The binder covered a surface of the small ubiquitin-like modifier (SUMO) from Monodopsidaceae where a strand lies beside a helix and the loop that follows it. This patch mixes hydrophobic side chains with several lysines and an arginine. All structures and effects on binding described here came from computation, and none from experiment.

Target sequence: MKKTNPLYHSSSSTLANQARTMATVKTDTTATEPKSESITLRVKDQTGEETMFKVKKTTKMEKVFASYAGRKGVNVDSLRFLLDGQRIEKHQTSAELELEDEDQIDVMLEQLGGC

Starting binder sequence: PPSYGSFAYIAMSLLMQSVREKNPGASEKEQLKILLSDSRSFLRKYRYLFDKEELRDYEEIIRGTEEAIKEL

A model of the two together, with the target as the first chain:
Amino acid sequence: MKKTNPLYHSSSSTLANQARTMATVKTDTTATEPKSESITLRVKDQTGEETMFKVKKTTKMEKVFASYAGRKGVNVDSLRFLLDGQRIEKHQTSAELELEDEDQIDVMLEQLGGC
Amino acid sequence: PPSYGSFAYIAMSLLMQSVREKNPGASEKEQLKILLSDSRSFLRKYRYLFDKEELRDYEEIIRGTEEAIKEL
Repeated sequence: MKKTNPLYHSSSSTLANQARTMATVKTDTTATEPKSESITLRVKDQTGEETMFKVKKTTKMEKVFASYAGRKGVNVDSLRFLLDGQRIEKHQTSAELELEDEDQIDVMLEQLGGC
Repeated sequence: PPSYGSFAYIAMSLLMQSVREKNPGASEKEQLKILLSDSRSFLRKYRYLFDKEELRDYEEIIRGTEEAIKEL
């Protein structure tokens, strides 16, 4: 009978360990100008839950939207993303929106009932 | 741990969070099987958004997930 592995669990509590393993350092080496190429976006939903996205300034917003929709299990068209109250279009890039590090994006569900 | 770098890592990390949130009573093996299914569906739907490096990273994570399932 194999007893419970005592310590292997302590750092490997399920999918978190899987994510750590899968995010190997292969995409690491951002060298010297990573700050000018990458920004962190804070996507906040109506419940106040925040999700952080680290994206390049050339990243199309569609990638962010798709990733978030995948998490929610909905069609991306069921979501609206707002920057300072203005709707973001999926073809726009972080640079076109002049997004800066730590900028907040609000996400809302599209309400389709009644109409 | 931060989930940044390529689109592949961001997308996969969010799917992992979703699987844990929606299946809290499931075993680790069951959660990984659901993750495999969800990650493959995501890739099929949004493949046009992946560049070569992102696709490679994403597929590597899928392979790692498959191996983890075999070990459980």

Each variant was compared with its parent, the best design up to that point. Replacements always refer to the binder.

## Variant 1: S18R/I61Y

S18R/I61Y gave a tighter predicted binder than the starting design. Binder Ser18 had hydrogen-bonded to the backbone of target Arg71. In a shifted pose, the longer Arg18 lay along target Arg71, Lys72 and Gly73 and bonded to the Lys72 backbone. Binder Ile61 had grazed target Met22, whereas Tyr61 made no lasting contact. Arginine's reach is the likelier explanation, though the replacements were not separated. Both were carried forward.

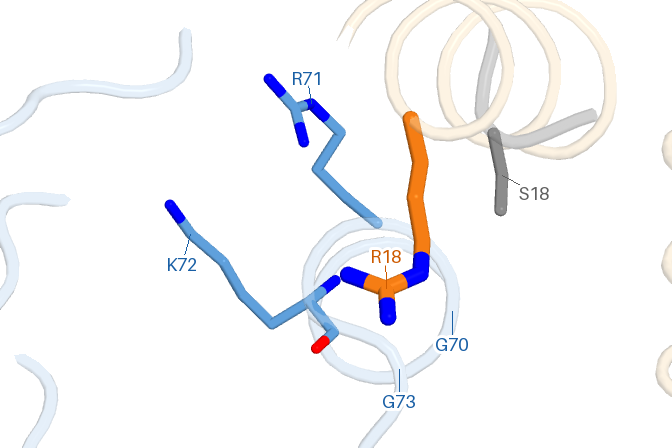
S18R beside target Gly70, Arg71, Lys72 and Gly73, with the old side chain gray, the new one orange and target residues blue. The close-ups each come from a single predicted structure, whose polar contacts are dashed; the text goes by what most predictions agree on, which may be fewer bonds.

## Variant 2: Q17E

With Q17E, predicted binding held steady. Gln17, in the binder's first helix, had rested against target Arg71. Glutamate kept that contact and added a salt bridge as the pose moved, perhaps gaining little because exposed charges are already well solvated. The parent was retained.

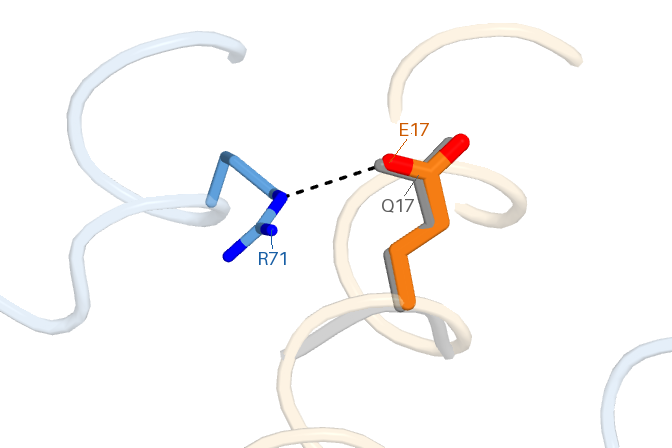
Q17E and target Arg71, with the old binder laid onto the new pose.

## Variant 3: Y4H/L49N

Y4H/L49N brought a large loss of predicted affinity. Tyr4, in the binder's opening loop, had leaned on target Lys54, and Leu49, in its second helix, on target Glu62. The variant could not be placed reliably, and this pair alone could not show which replacement was responsible.

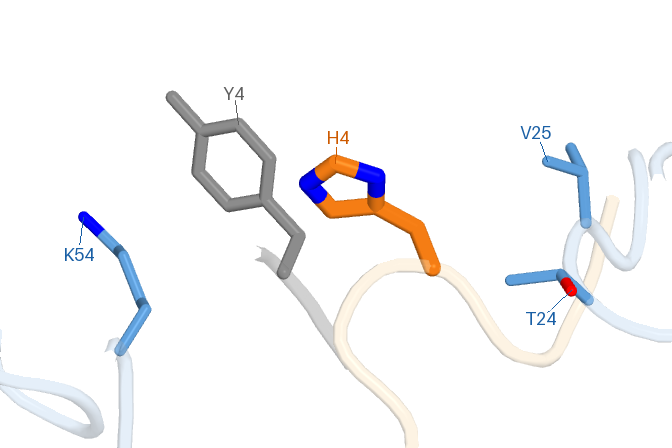
Y4H with target Thr24, Val25 and Lys54, the variant laid onto the parent's pose.

## Variant 4: A68K

The A68K binder was predicted to be about as tight as the parent. Neither alanine nor lysine at this third-helix position engaged the target consistently. The pose shifted and binder Ile10 met target Val55, but the replacement was not kept.

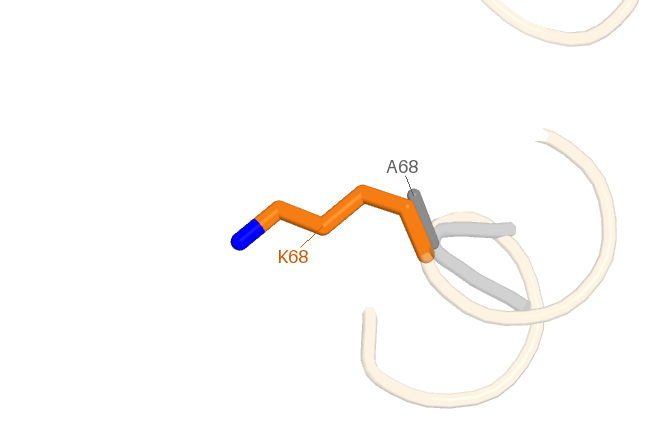
A68K, with the old binder laid onto the new pose and no target residue near enough to draw.

## Variant 5: A68M

For A68M, computed binding again stayed level. Methionine brushed target Thr14 in an altered pose, where alanine had no stable partner. That was probably too little burial to reward a larger hydrophobic group, and Ala68 stayed.

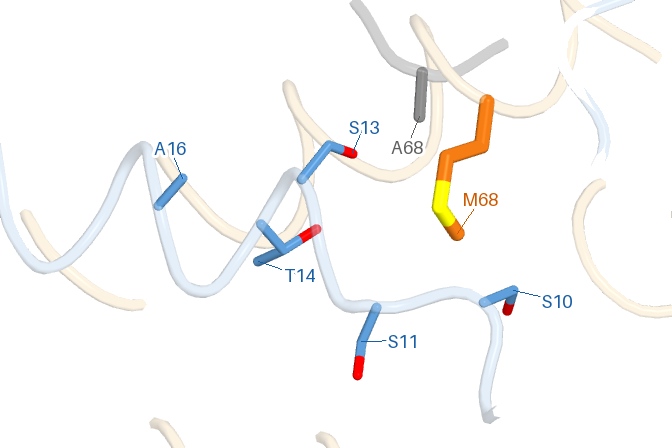
A68M near target Ser10, Ser11, Ser13, Thr14 and Ala16.

## Variant 6: A11F/Y48S

A11F/Y48S caused a steep drop in predicted affinity. Binder Ala11 had lightly touched target Ser67, and binder Tyr48 had skimmed target Glu62. No dependable complex emerged for the variant. Phenylalanine may have crowded the target helix, although the loss of the tyrosine could also have contributed.

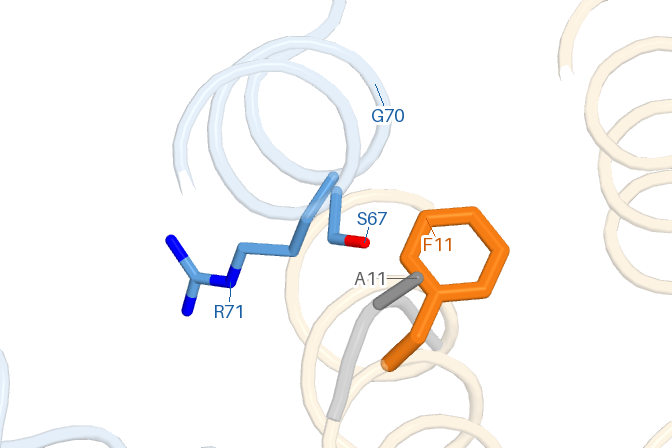
A11F facing target Ser67, Gly70 and Arg71.

## Variant 7: Y9N

Y9N yielded a binder modelled to be as tight as the parent. Tyr9, in the first helix, had no persistent contact, and asparagine just reached target Met22. The pose moved, bringing binder Met16 and Arg20 against target Ala23. The aromatic ring seemed dispensable, but the parent stood.

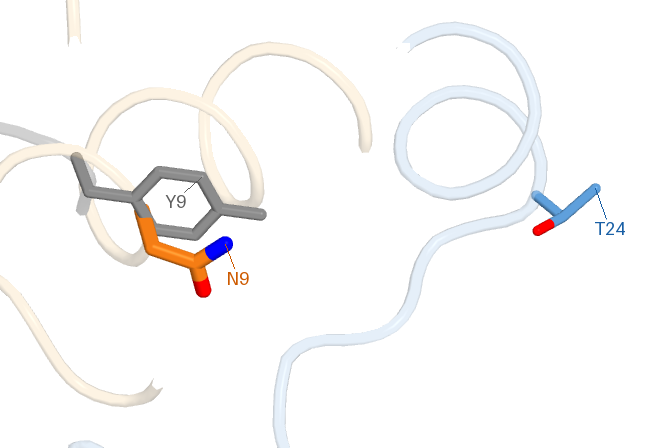
Y9N near target Thr24.

## Variant 8: A11L/F42V

With A11L/F42V, predicted binding deteriorated sharply. Binder Ala11 had sat at the edge of target Ser67, while Phe42, in the second helix, had covered target Ala66 and Ser67. The variant's placement was uncertain. Leucine may have been too bulky, as suspected for phenylalanine at position 11, or valine too short to replace the ring.

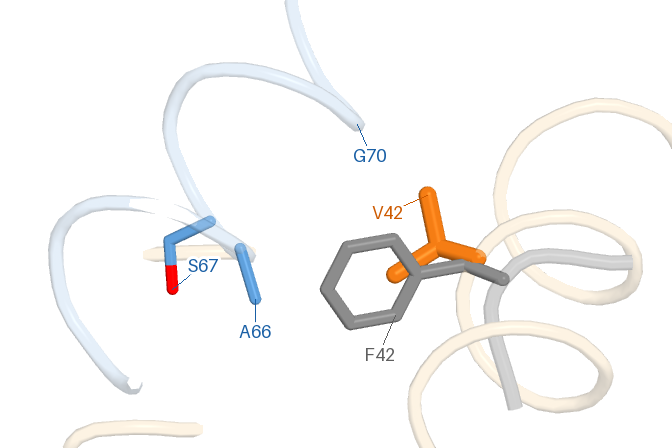
F42V opposite target Ala66, Ser67 and Gly70.

## Variant 9: I10M

I10M produced a gain in predicted affinity. Ile10, in the first helix, had contacted target Phe53. Methionine touched both Phe53 and Ser67, suggesting that its flexible, unbranched chain better fitted the space between the target's strand and helix. The pose also adjusted, and binder Thr65 gained a hydrogen bond to target Gln18. This variant became the parent.

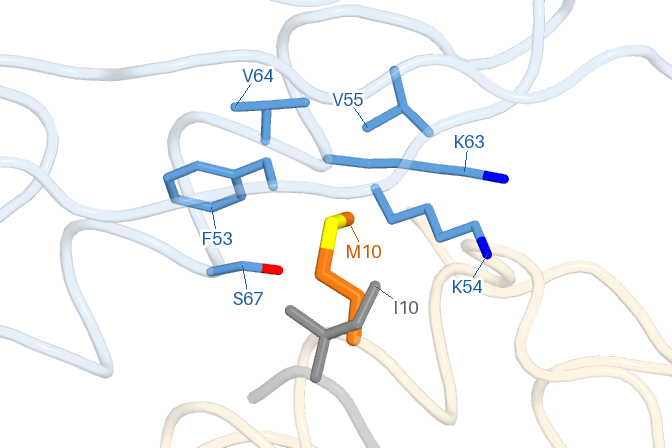
I10M among target Phe53, Lys54, Val55, Lys63, Val64 and Ser67.

## Variant 10: Y48R

The Y48R binder was expected to hold the target about as tightly as the parent. Binder Tyr48 had lain against target Glu62 and hydrogen-bonded to it. Arginine, despite its complementary charge, found no regular partner. The pose shifted and other contacts lapsed, including the salt bridge from binder Asp57 to target Lys26, so the contacts did not explain the even result. Tyr48 stayed.

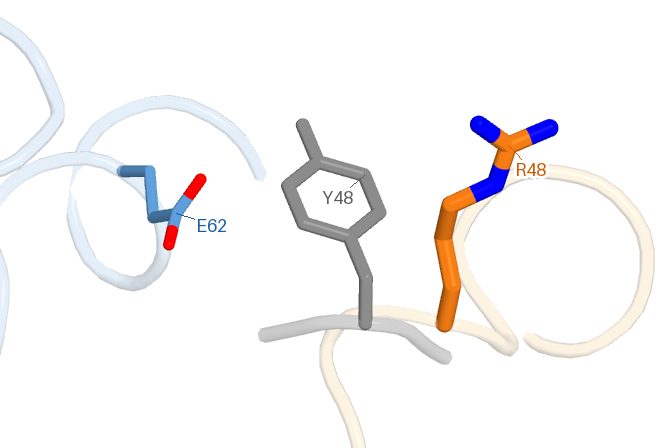
Y48R beside target Glu62.

## Variant 11: E60D/A68G

For E60D/A68G, modelled binding was essentially unchanged. In the third helix, Glu60 had touched target Val25, while Asp60 met target Leu15 in a shifted pose. Position 68 still had no firm contact. Binder Met16 lost target Leu15 and Gln18, and the Asp57 salt bridge disappeared, suggesting that these contacts mattered little. Neither replacement was kept.

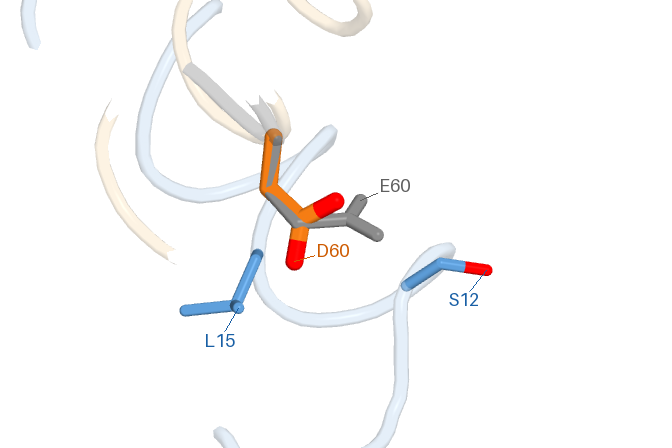
E60D with target Ser12 and Leu15, the old binder laid onto the new pose.

## Variant 12: R20V

R20V left predicted affinity at parity. Arg20, in the first helix, had rested on target Leu15, a contact the shorter valine did not maintain. Binder Glu28 met Leu15 instead, and binder Met16 moved to target Ala19, which may have compensated. The parent remained.

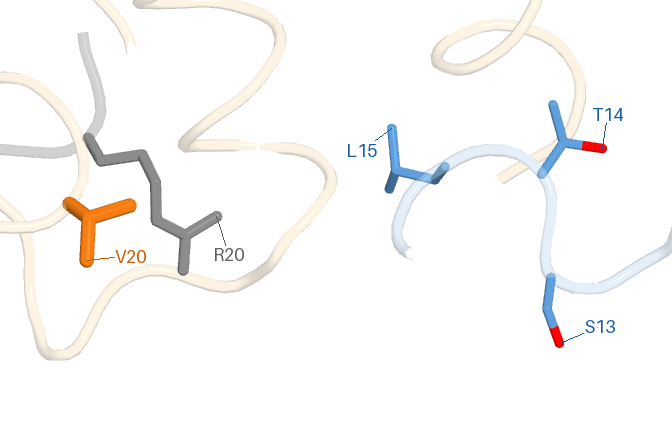
R20V near target Ser13, Thr14 and Leu15.

## Variant 13: L14R/L32P

L14R/L32P made a far looser predicted binder, with no trustworthy pose. Binder Leu14 had nestled among target Phe53, Ser67 and Arg71, while binder Leu32 had only grazed target Leu15. Arginine would put a charge into a hydrophobic contact beside another arginine, and proline could disrupt the second helix. Either might explain the loss.

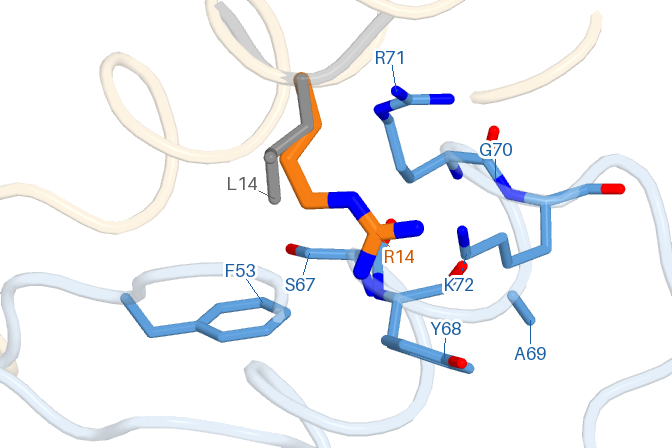
L14R with target Phe53 and Ser67 through Lys72, the variant laid onto the parent's pose.

## Variant 14: R18Q

With R18Q, predicted binding deteriorated greatly. Binder Arg18 had contacted target Arg71 and bonded to the Lys72 backbone. Glutamine still touched Arg71 but bonded to that residue's backbone instead, as the original serine had. The pose shifted, and binder Gln17 also lost Arg71. Reaching farther along the target appeared to matter, so Arg18 stayed.

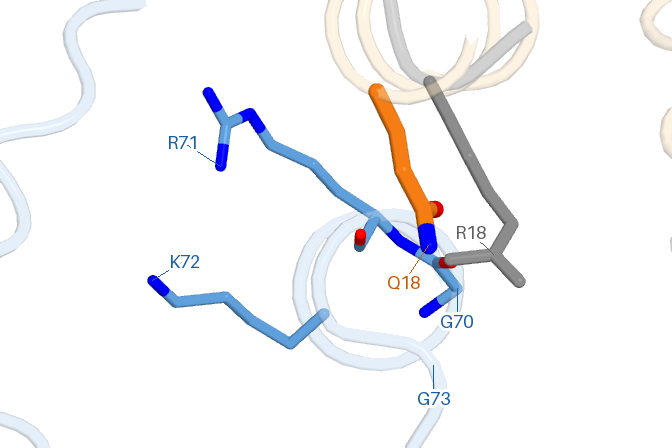
R18Q beside target Gly70, Arg71, Lys72 and Gly73.

## Variant 15: Y4D/G5D

Y4D/G5D raised predicted affinity. In the binder's opening loop, Tyr4 had made glancing contact with target Pro34, Lys54 and Lys56, and Gly5 with Lys54, Val55 and Thr59. Asp4 formed a salt bridge with Lys54, while Asp5 hydrogen-bonded to target Ser38 and settled against Lys54, Val55 and Lys56. In the adjusted pose, binder Met10 also reached Val55, although binder Asp57 and Thr65 lost their bonds to the target. Negative charge plausibly suited this lysine-rich strand, but neither aspartate was tested alone. Both were carried forward.

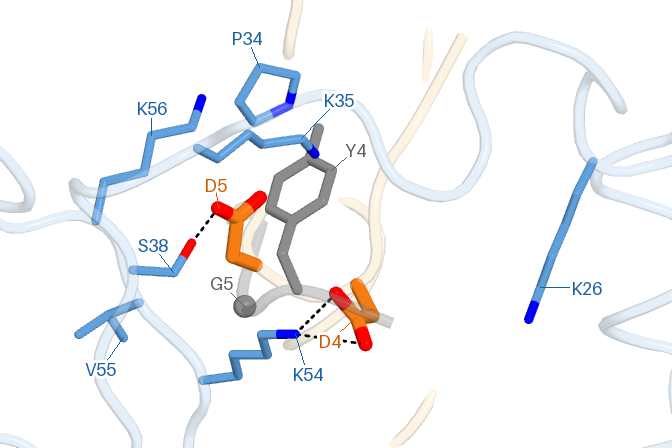
Y4D/G5D with target Lys26, Pro34, Lys35, Ser38, Lys54, Val55 and Lys56.

## Variant 16: L49N

The L49N binder was predicted to be much looser than the parent. Binder Leu49 had lain against target Glu62 and Lys63, and asparagine left the complex without a convincing pose. The leucine probably covered the hydrocarbon stems of these charged residues, a job poorly suited to a small polar group. This replacement alone could therefore have accounted for the loss with Y4H/L49N.

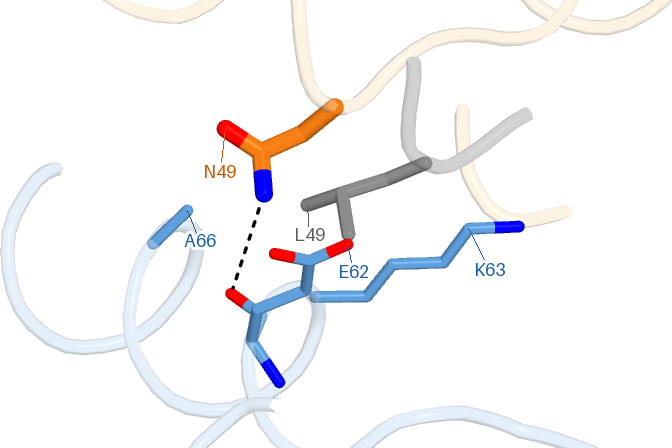
L49N facing target Glu62, Lys63 and Ala66.

## Variant 17: R18D

For R18D, predicted binding fell sharply. Binder Arg18 had spanned target Arg71, Lys72 and Gly73 and bonded to the Lys72 backbone. Aspartate kept only Arg71, and binder Gln17 lost that residue as the pose moved. Although the nearby target side chains were positive, length and hydrogen-bond donation to the backbone seemed to count for more than opposite charge.

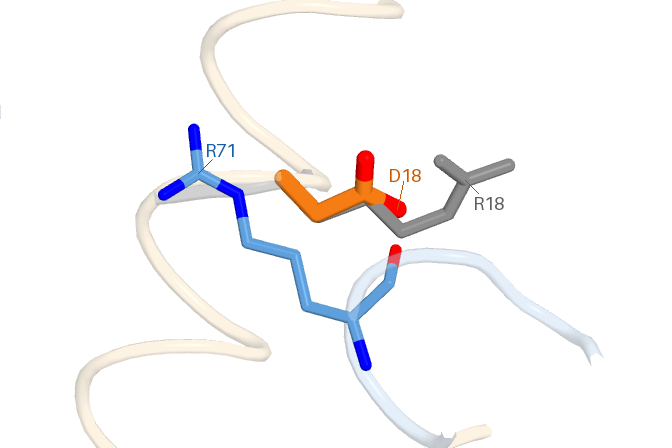
R18D and target Arg71, with the old binder laid onto the new pose.

## The design and its target

The best design was variant 15, carrying Y4D/G5D/I10M/S18R/I61Y. It had a confidently modelled interface and far better predicted binding than the start.

Final binder sequence: PPSDDSFAYMAMSLLMQRVREKNPGASEKEQLKILLSDSRSFLRKYRYLFDKEELRDYEEYIRGTEEAIKEL

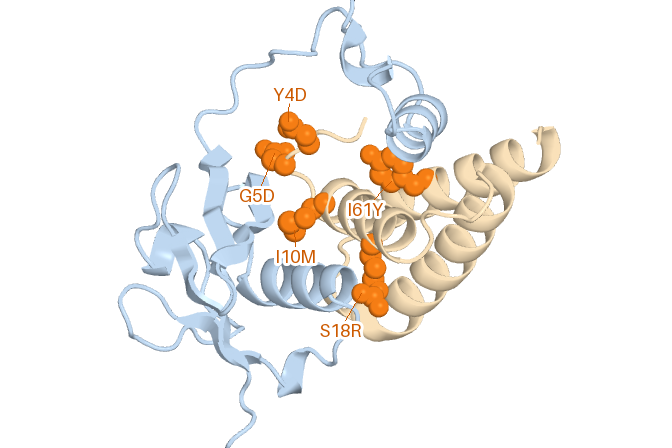
The whole final complex, with the target pale blue, the binder pale orange and side chains that differ from the start as orange spheres.

The predictions favored a hydrophobic center with polar anchors on either side. Binder Met10 lay against target Phe53, Val55, Lys63 and Ser67, with Leu14 alongside on Phe53, Ser67 and Arg71. Binder Phe42 covered target Ala66 and Ser67, and Leu49 covered Glu62 and Lys63. Of these, single replacements supported the flexible methionine at 10 and the nonpolar leucine at 49.

On one side, the models preferred an acidic pair at binder positions 4 and 5 against the strand bearing target Lys54 and Lys56. On the other, they preferred arginine at 18, long enough to bond to the target Lys72 backbone. Salt bridges from binder Glu21 to target Arg71 and from binder Glu54 to target Lys63 were present at both start and finish but went untested. The replacements tried at binder positions 9, 17, 20, 60 and 68 made little predicted difference, as did arginine at 48.

The predictions argued most clearly against glutamine or aspartate at binder position 18 and asparagine at 49. On the weaker evidence of paired replacements, they also discouraged bulk at 11, charge at 14, proline at 32 and a smaller side chain at 42.